# Tuning an antibody against a fluoroquinolone export protein

The starting design is an antibody Fv, a pair of heavy and light variable domains, with no reliable predicted position on its target. That target is the fluoroquinolones export ATP-binding protein from Bacillota, or possibly one domain of it.

Target sequence: MLEHAGIIIEEPGYIRSLSGYRNLEYLYRITHKKDPAAIHSIMLKVGLDPQSRKKVCHYSLGMRQRLAIAQATMENQAILILDEPMNGLDKDGVAEMRKFFLEQKGMGKLILLASHNKDDIELLCDEVYEMDHGMLQKVTGD

Starting design: VH: QVQLQESGPGLVKPSQTLSLTCSFSGFDSPPSNYGIGWIRQPSGKGLEWLAYIDSSGTTDYNPSLKSRLTISKDTSKNQVSLKITSVTAADTAVYFCARVFKGRLDYWGQGTLVTVSS VL: DIQMTQSTSSLSASVGDRVTITCRASQRTRFNLAWYQQKPGKAVKLLIYYVELDQSGVPSRFSGSGSGTDYTLTISSLQQEDFATYFCQQWKRPPQTFGQGTKLEIK

Modelled complex:
């Protein structure tokens, strides 16, 4: 029952022969009416060209990660569940997506982050927990 | 559209209780994630955080003043009140209320001057 | 408590100047830092939050930067309406605290 949650845990099952735009449009329309402007806007925000005809099967790992971020946020979800959301991005891409997620945090969204990257944890998290054998322990301090 | 306005007595005698009210509009305190905070500024000096109350009724007070402060809300009137007991000349200041969202003070009232004088 | 220090209490500048205002925290704020503009008789205005994010409606000439304990508000080309007092705020650790302010005056 996570109607308002955007999730990055595994790569979504994209239609590999369609463009990024078409994949996002298809997924968006499961629960929403057609809205080309919303899809264009989110693709630009994550650094993808919404007019590109490049098929997802030809996307680099970084392009697929940006598409996953777009998919997780395109419905303006109130809760974001992110597992290693920066994987596959180069240095510039990480910087761009860190700013993007900081903006999402500033909009009042709840962010649940699983990450081993100290900088991402510092940027996005107010409370930090360590998982050990299925048990959570709050990390005090930093 | 978001607006906040402070009201208060203007002049208060030493040892009395100062009562302030923040009236706000353009957002709901509950069930929103917004809170109301109080800040004061003595003439020519910096800002001092006083107290906070959120939409759930959870409060937080500046520890140095906690024994003298009470913050409360009336959600039916979109009002938050602050009381400061046993005032002295050191409590003379402009008092602001502000909306708190994720720690930041995104909208402020214009402030109300309170003078403590015998 | 985290103490916020603005070492410059007043600063003179001319319209068109690039101005920087600094704020130092006694401990790391971990991005929980904002900048405000205060003018007499007017409501205080939030400019920047999370160190570098612009509040809605704030002109693009305002920007924030910094890390660790040192933070900067920059006005890239000063306008007449920018003469005001500027202060920083942290909310990483209770109680929230503010810098003493830097008054920006016409030269």
């Amino acid at each position: 029952m996570l109607e308002h949650a955007g999730i990055i845990i595994e790569e979504p099952g994209y239609i590999r022969s369609l463009s990024g735009y078409r994949n996002l449009e298809y997924l968006y329309r499961i629960t929403h009416k057609k809205d080309p402007a919303a899809i264009h806007s989110i693709m630009l925000k994550v650094g993808l060209d919404p007019q590109s005809r490049k098929k997802v099967c030809h996307y680099s790992l970084g392009m697929r990660q940006r598409l996953a971020i777009a998919q997780a946020t395109m419905e303006n979800q109130a809760i974001l569940i992110l597992d290693e959301p920066m994987n596959g991005l180069d240095k510039d891409g990480v910087a761009e997506m860190r700013k993007f997620f900081l903006e999402q945090k500033g909009m009042g969204k709840l962010i649940l982050l699983a990450s081993h990257n100290k900088d991402d944890i510092e940027l996005l998290c107010d409370e930090v927990y360590e998982m050990d054998h299925g048990m959570l322990q709050k990390v005090t301090g930093d | 559209q978001v607006q906040l306005q402070e009201s208060g007595p203007g002049l208060v005698k030493p040892s009395q209780t100062l009562s302030l009210t923040c009236s706000f509009s353009g957002f709901d305190s509950p069930p929103s994630n917004y809170g109301i905070g109080w800040i004061r500024q003595p003439s020519g000096k910096g800002l001092e955080w006083l107290a906070y109350i959120d939409s759930s009724g959870t409060t937080d007070y500046n520890p140095s003043l906690k024994s003298r402060l009470t913050i409360s809300k009336d959600t039916s009137k979109n009002q938050v009140s602050l009381k400061i007991t046993s005032v002295t000349a050191a409590d003379t200041a402009v008092y602001f209320c502000a909306r708190v969202f994720k720690g930041r003070l995104d909208y402020w009232g214009q402030g109300t001057l309170v003078t403590v004088s015998s | 408590d985290i103490q916020m220090t603005q070492s410059t209490s007043s600063l003179s500048a001319s319209v068109g100047d690039r101005v920087t205002i600094t704020c130092r925290a006694s401990q790391r704020t971990r991005f929980n830092l904002a900048w405000y503009q205060q003018k007499p008789g007017k409501a205080v205005k939030l400019l920047i939050y999370y160190v570098e994010l612009d509040q809605s409606g704030v002109p693009s000439r305002f920007s924030g930067s910094g890390s660790g304990t040192d933070y900067t508000l920059t006005i890239s080309s000063l306008q007449q309406e920018d003469f005001a007092t500027y202060f920083c705020q942290q909310w990483k650790r209770p109680p929230q605290t503010f810098g003493q302010g830097t008054k920006l005056e016409i030269k």

Every structure and every effect on binding here is a computational judgment from a prediction model, not a measurement. The prefixes H: and L: mark the binder's heavy and light chains, and unprefixed residues belong to the target. Numbering runs sequentially along each chain. Each variant is built on and compared with the current lead, initially the starting design, and its edits are dropped unless it takes over.

## 1. What happens with H:phenylalanine 101 to arginine and L:phenylalanine 31 to tryptophan?

Result: The pair is expected to hurt binding. One edit trades a ring for a positive charge in CDR-H3, and the other enlarges a ring in CDR-L1. Neither design docks convincingly, so contacts cannot explain the loss.

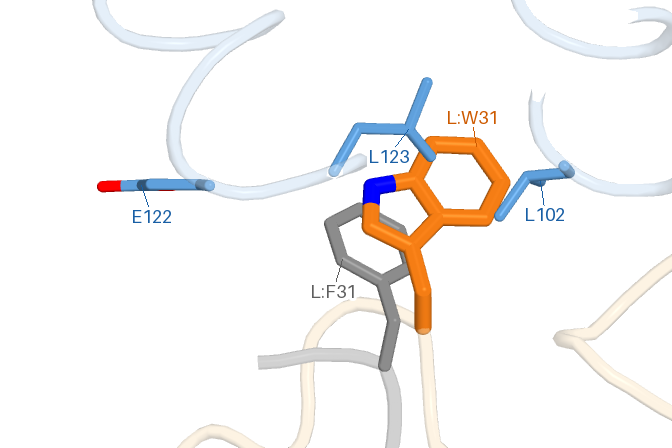
L:phenylalanine 31 to tryptophan, with the old side chain gray, the new one orange, and target Leu102, Glu122 and Leu123 blue. These views use one predicted model apiece and draw its polar contacts as dashes; the text follows the consensus of the predictions, so the two can differ.

## 2. How about H:arginine 104 to tyrosine with L:arginine 30 to glycine?

Result: These edits are expected to reduce affinity. Each removes a positive charge from a binding loop, and glycine also loosens the backbone. With the placement still uncertain, the cause remains open.

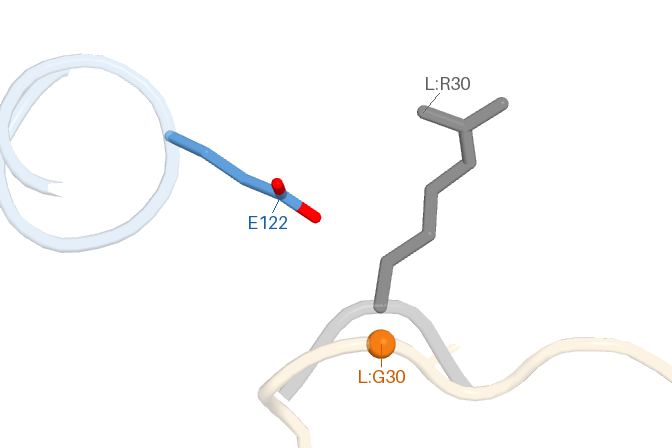
L:arginine 30 to glycine near target Glu122, with the old binder laid onto the new pose.

## 3. What does L:lysine 92 to arginine do?

Result: This edit is expected to enhance affinity greatly, and the variant becomes the current lead. The binder now takes a definite position, with L:Arg92 in CDR-L3 resting against target Asp142. Both side chains are positive, so arginine's longer reach and broad, flat tip may be what matters.

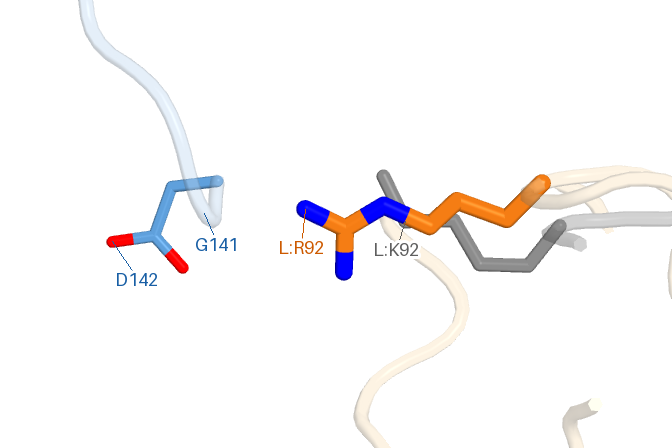
L:lysine 92 to arginine beside target Gly141 and Asp142.

## 4. What follows from H:phenylalanine 101 to aspartate and L:tyrosine 49 to leucine?

Result: Together they are expected to hurt badly. In the current lead, H:Phe101 lies against target Met107 and Gly108, while the framework residue L:Tyr49 grazes Gly106. The variant has no dependable placement. A charged aspartate may suit the methionine poorly, but either edit could be responsible.

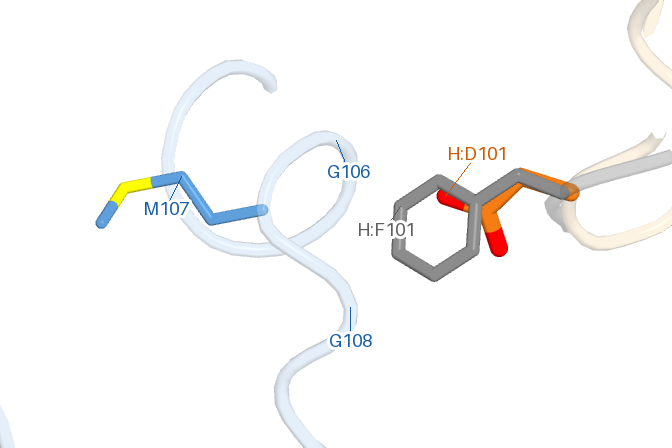
H:phenylalanine 101 to aspartate with target Gly106, Met107 and Gly108.

## 5. How do L:tyrosine 49 to phenylalanine and L:tyrosine 50 to serine fare?

Result: A large drop in affinity is expected. L:Tyr49 only brushes the target, but L:Tyr50 in CDR-L2 covers Leu102, Lys105 and Gly106. After the edits, the docking becomes uncertain. Serine is too small to replace that ring, making it the likelier cause, though it is not tested alone.

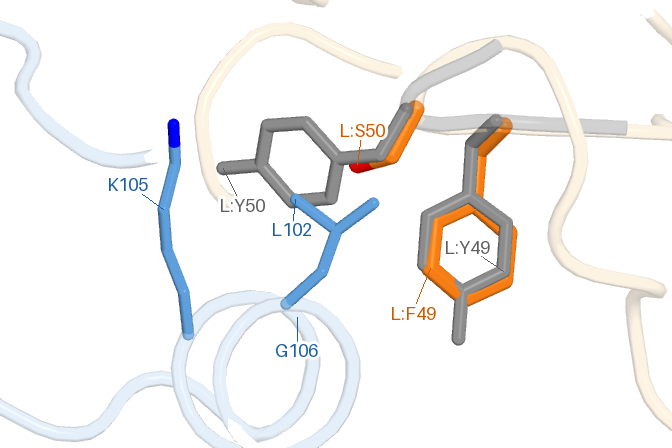
L:tyrosine 50 to serine and L:tyrosine 49 to phenylalanine with target Leu102, Lys105 and Gly106.

## 6. What is the effect of L:leucine 53 to tryptophan?

Result: The edit is expected to reduce affinity sharply. L:Leu53 sits against Leu102 and Glu103 on a target helix, and with tryptophan the binder no longer settles clearly. Both residues are hydrophobic, which suggests the problem is size or shape.

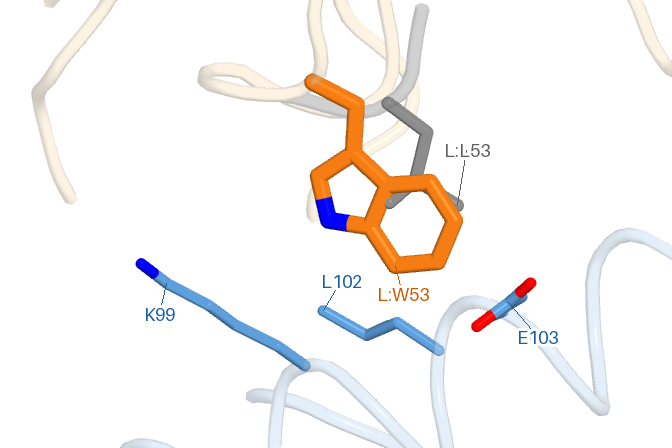
L:leucine 53 to tryptophan beside target Lys99, Leu102 and Glu103.

## 7. What comes of L:glutamate 52 to lysine with L:arginine 92 to alanine?

Result: This combination is expected to hurt severely. Before, L:Glu52 touches target Leu102 and L:Arg92 meets Asp142. Afterward the binder sits differently, with L:Lys52 against Ile15 and Tyr26 and L:Ala92 lacking a consistent partner. Losing the arginine plausibly contributes, but so might the charge reversal.

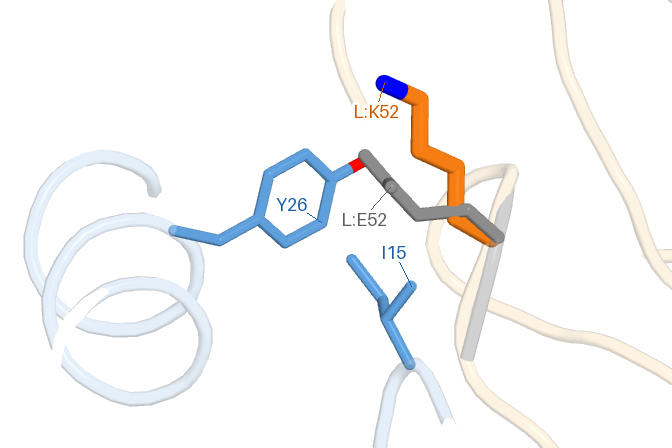
L:glutamate 52 to lysine with target Ile15 and Tyr26, the old binder laid onto the new pose.

## 8. How does L:asparagine 32 to lysine play out?

Result: It is expected to reduce affinity. L:Asn32 lightly touches target Lys105 and Asp126, whereas L:Lys32 forms a salt bridge with Asp126. That apparent gain does not explain the outcome. Repulsion from Lys105, or the cost of stripping water from the charges, may outweigh it.

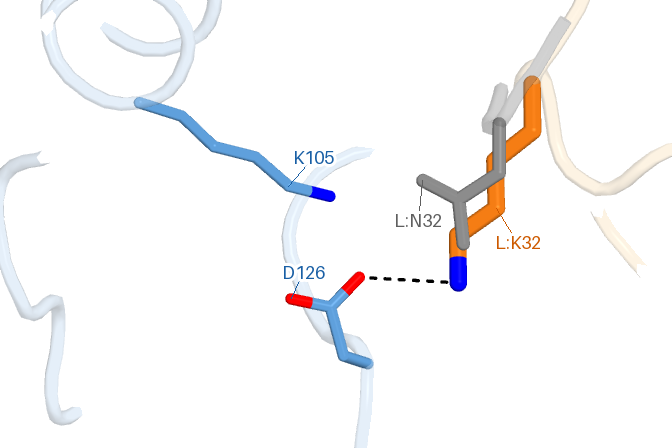
L:asparagine 32 to lysine with target Lys105 and Asp126.

## 9. What about H:arginine 104 to asparagine?

Result: This swap is expected to hurt a great deal. H:Arg104 in CDR-H3 hydrogen bonds to the backbone of target Gly106, and the variant cannot be placed reliably. Asparagine can also donate hydrogen bonds, but it is probably too short to make this one.

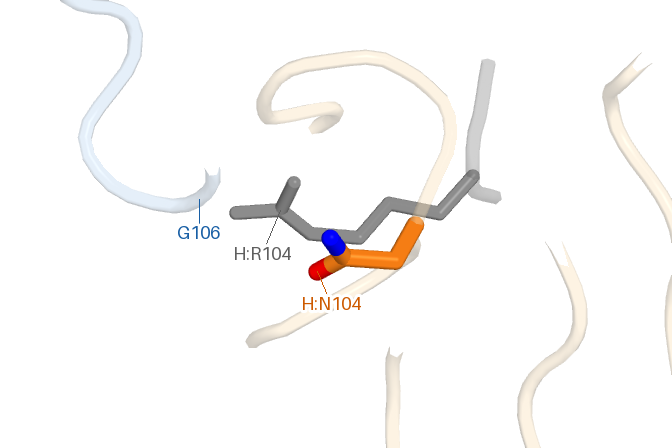
H:arginine 104 to asparagine beside target Gly106.

## 10. What happens with H:phenylalanine 101 to arginine and L:glutamate 52 to leucine?

Result: The pair is expected to help, and both edits join L:Arg92 in the current lead. H:Arg101 only skims target Gly106 and Met107, giving up the ring's closer fit against Met107 and Gly108. L:Leu52 keeps the contact with Leu102 and adds Lys99.

Leucine may suit this helix because Leu102 and the hydrocarbon stem of Lys99 offer a nonpolar surface. The edits arrive together, however, so neither can claim the gain.

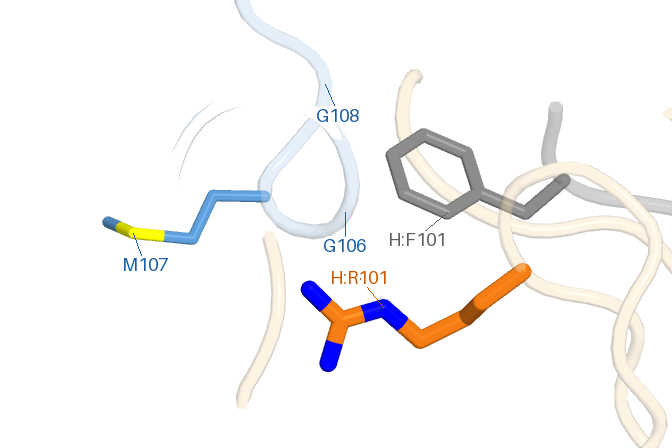
H:phenylalanine 101 to arginine with target Gly106, Met107 and Gly108.

## 11. How do H:asparagine 33 to aspartate and L:leucine 52 to aspartate fare?

Result: They are expected to reduce affinity steeply. H:Asn33 in CDR-H1 has only glancing contact with target Met107 and Gly108, while L:Leu52 leans on Lys99 and Leu102. With both aspartates, no clear binding position emerges. The closer contacts make the light chain edit the stronger suspect.

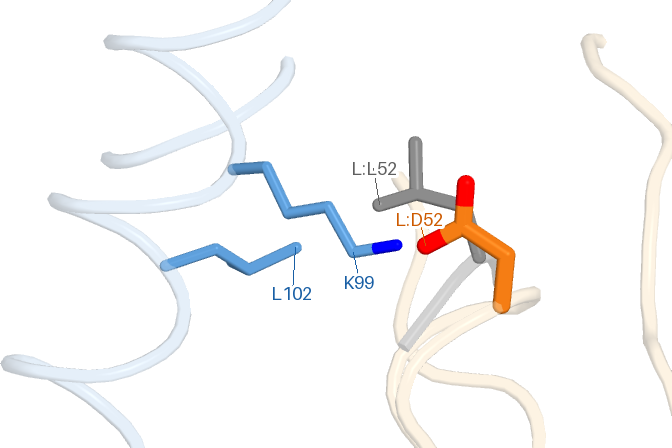
L:leucine 52 to aspartate beside target Lys99 and Leu102.

## 12. What does H:arginine 101 to threonine do?

Result: Affinity is expected to stay about the same, and the current lead keeps arginine. H:Thr101 still grazes target Gly106 but no longer Met107. Elsewhere, L:Arg30 loses its hydrogen bond to the backbone of Cys125. Neither that bond nor the charge of H:Arg101 appears essential.

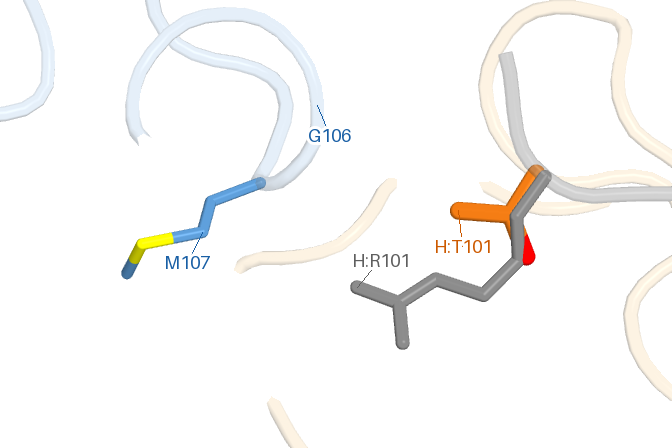
H:arginine 101 to threonine with target Gly106 and Met107.

## 13. What follows from L:tyrosine 50 to alanine and L:leucine 53 to arginine?

Result: These edits are expected to hurt heavily. L:Tyr50 spans target Leu102, Lys105 and Gly106, and L:Leu53 nestles against Lys99, Leu102 and Glu103. The variant's position is unresolved. Removing the ring and adding a long, charged side chain probably spoils the fit along the helix, though their shares are unknown.

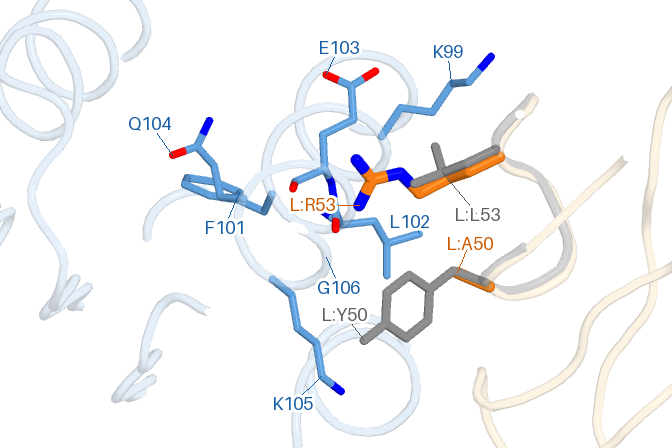
L:leucine 53 to arginine and L:tyrosine 50 to alanine, laid onto the earlier design's pose, with target residues including Lys99, Leu102, Glu103, Lys105 and Gly106.

## 14. What is the effect of L:leucine 52 to aspartate alone?

Result: By itself, it is expected to reduce affinity drastically. The fit against target Lys99 and Leu102 gives way to uncertain docking, so this edit could account for variant 11. Negative charge is not the whole story, since an earlier lead docks with glutamate here. Aspartate is shorter, and may hold its charge awkwardly while offering Leu102 less hydrocarbon.

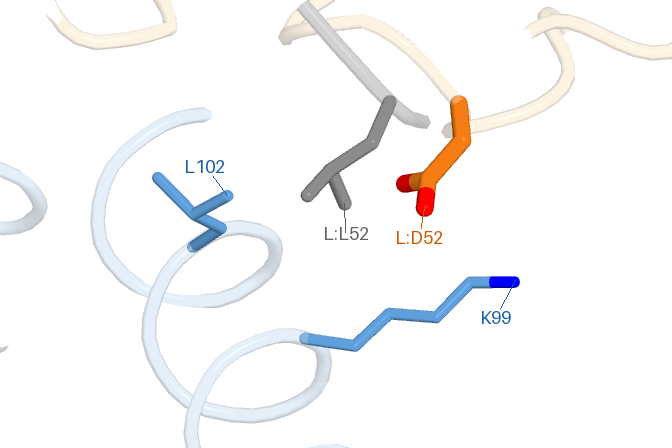
L:leucine 52 to aspartate with target Lys99 and Leu102.

## 15. How about H:lysine 102 to threonine with L:leucine 53 to tyrosine?

Result: A large loss of affinity is expected. H:Lys102 rests on target Gly108 and L:Leu53 on Lys99, Leu102 and Glu103, but the variant finds no convincing position. Tyrosine may be too bulky, as tryptophan seems to be, although the shortened heavy chain residue could also matter.

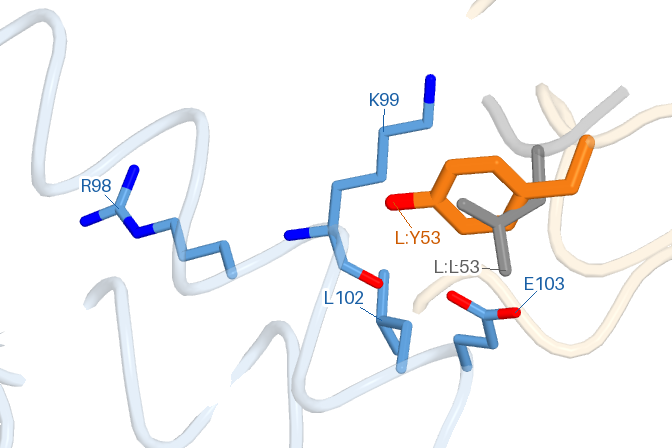
L:leucine 53 to tyrosine beside target Arg98, Lys99, Leu102 and Glu103.

## What does this target want from a binder?

The best design is variant 10, carrying L:lysine 92 to arginine, H:phenylalanine 101 to arginine and L:glutamate 52 to leucine. It is predicted to bind far better than the starting design, with moderate confidence in its interface.

Final design: VH: QVQLQESGPGLVKPSQTLSLTCSFSGFDSPPSNYGIGWIRQPSGKGLEWLAYIDSSGTTDYNPSLKSRLTISKDTSKNQVSLKITSVTAADTAVYFCARVRKGRLDYWGQGTLVTVSS VL: DIQMTQSTSSLSASVGDRVTITCRASQRTRFNLAWYQQKPGKAVKLLIYYVLLDQSGVPSRFSGSGSGTDYTLTISSLQQEDFATYFCQQWRRPPQTFGQGTKLEIK

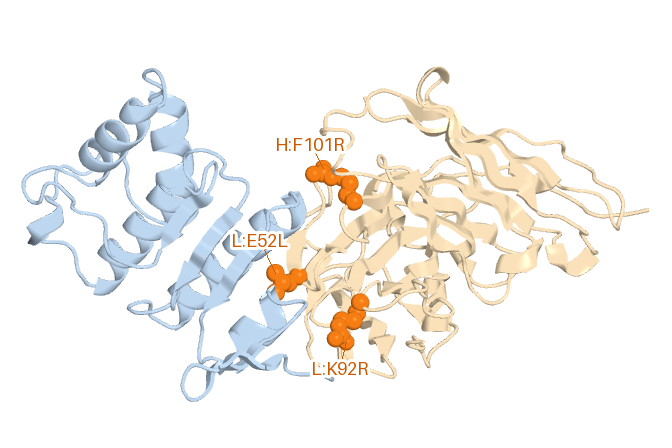
The final complex, with the target pale blue, the binder pale orange, and side chains that differ from the start as orange spheres.

The predictions favor a close, largely nonpolar fit around target Leu102, made by an aromatic L:Tyr50 and the medium-sized L:Leu52 and L:Leu53. Nearby, they favor long side chains, with H:Arg104 reaching the Gly106 backbone and H:Lys102 lying against Gly108.

A more acidic patch takes positive charges and a ring. L:Arg28 and L:Arg30 form salt bridges with Glu122, and L:Phe31 sits against Glu122 and Leu123, though none is edited alone. L:Arg92 brings the largest predicted gain, despite not being among the final design's main contacts. Threonine can stand in for H:Arg101.

The predictions argue against aspartate in place of L:Leu52, a bulky ring in place of L:Leu53, shortening H:Arg104 and, less certainly, shrinking L:Tyr50. They also prefer L:Asn32 to lysine, even though lysine adds a salt bridge.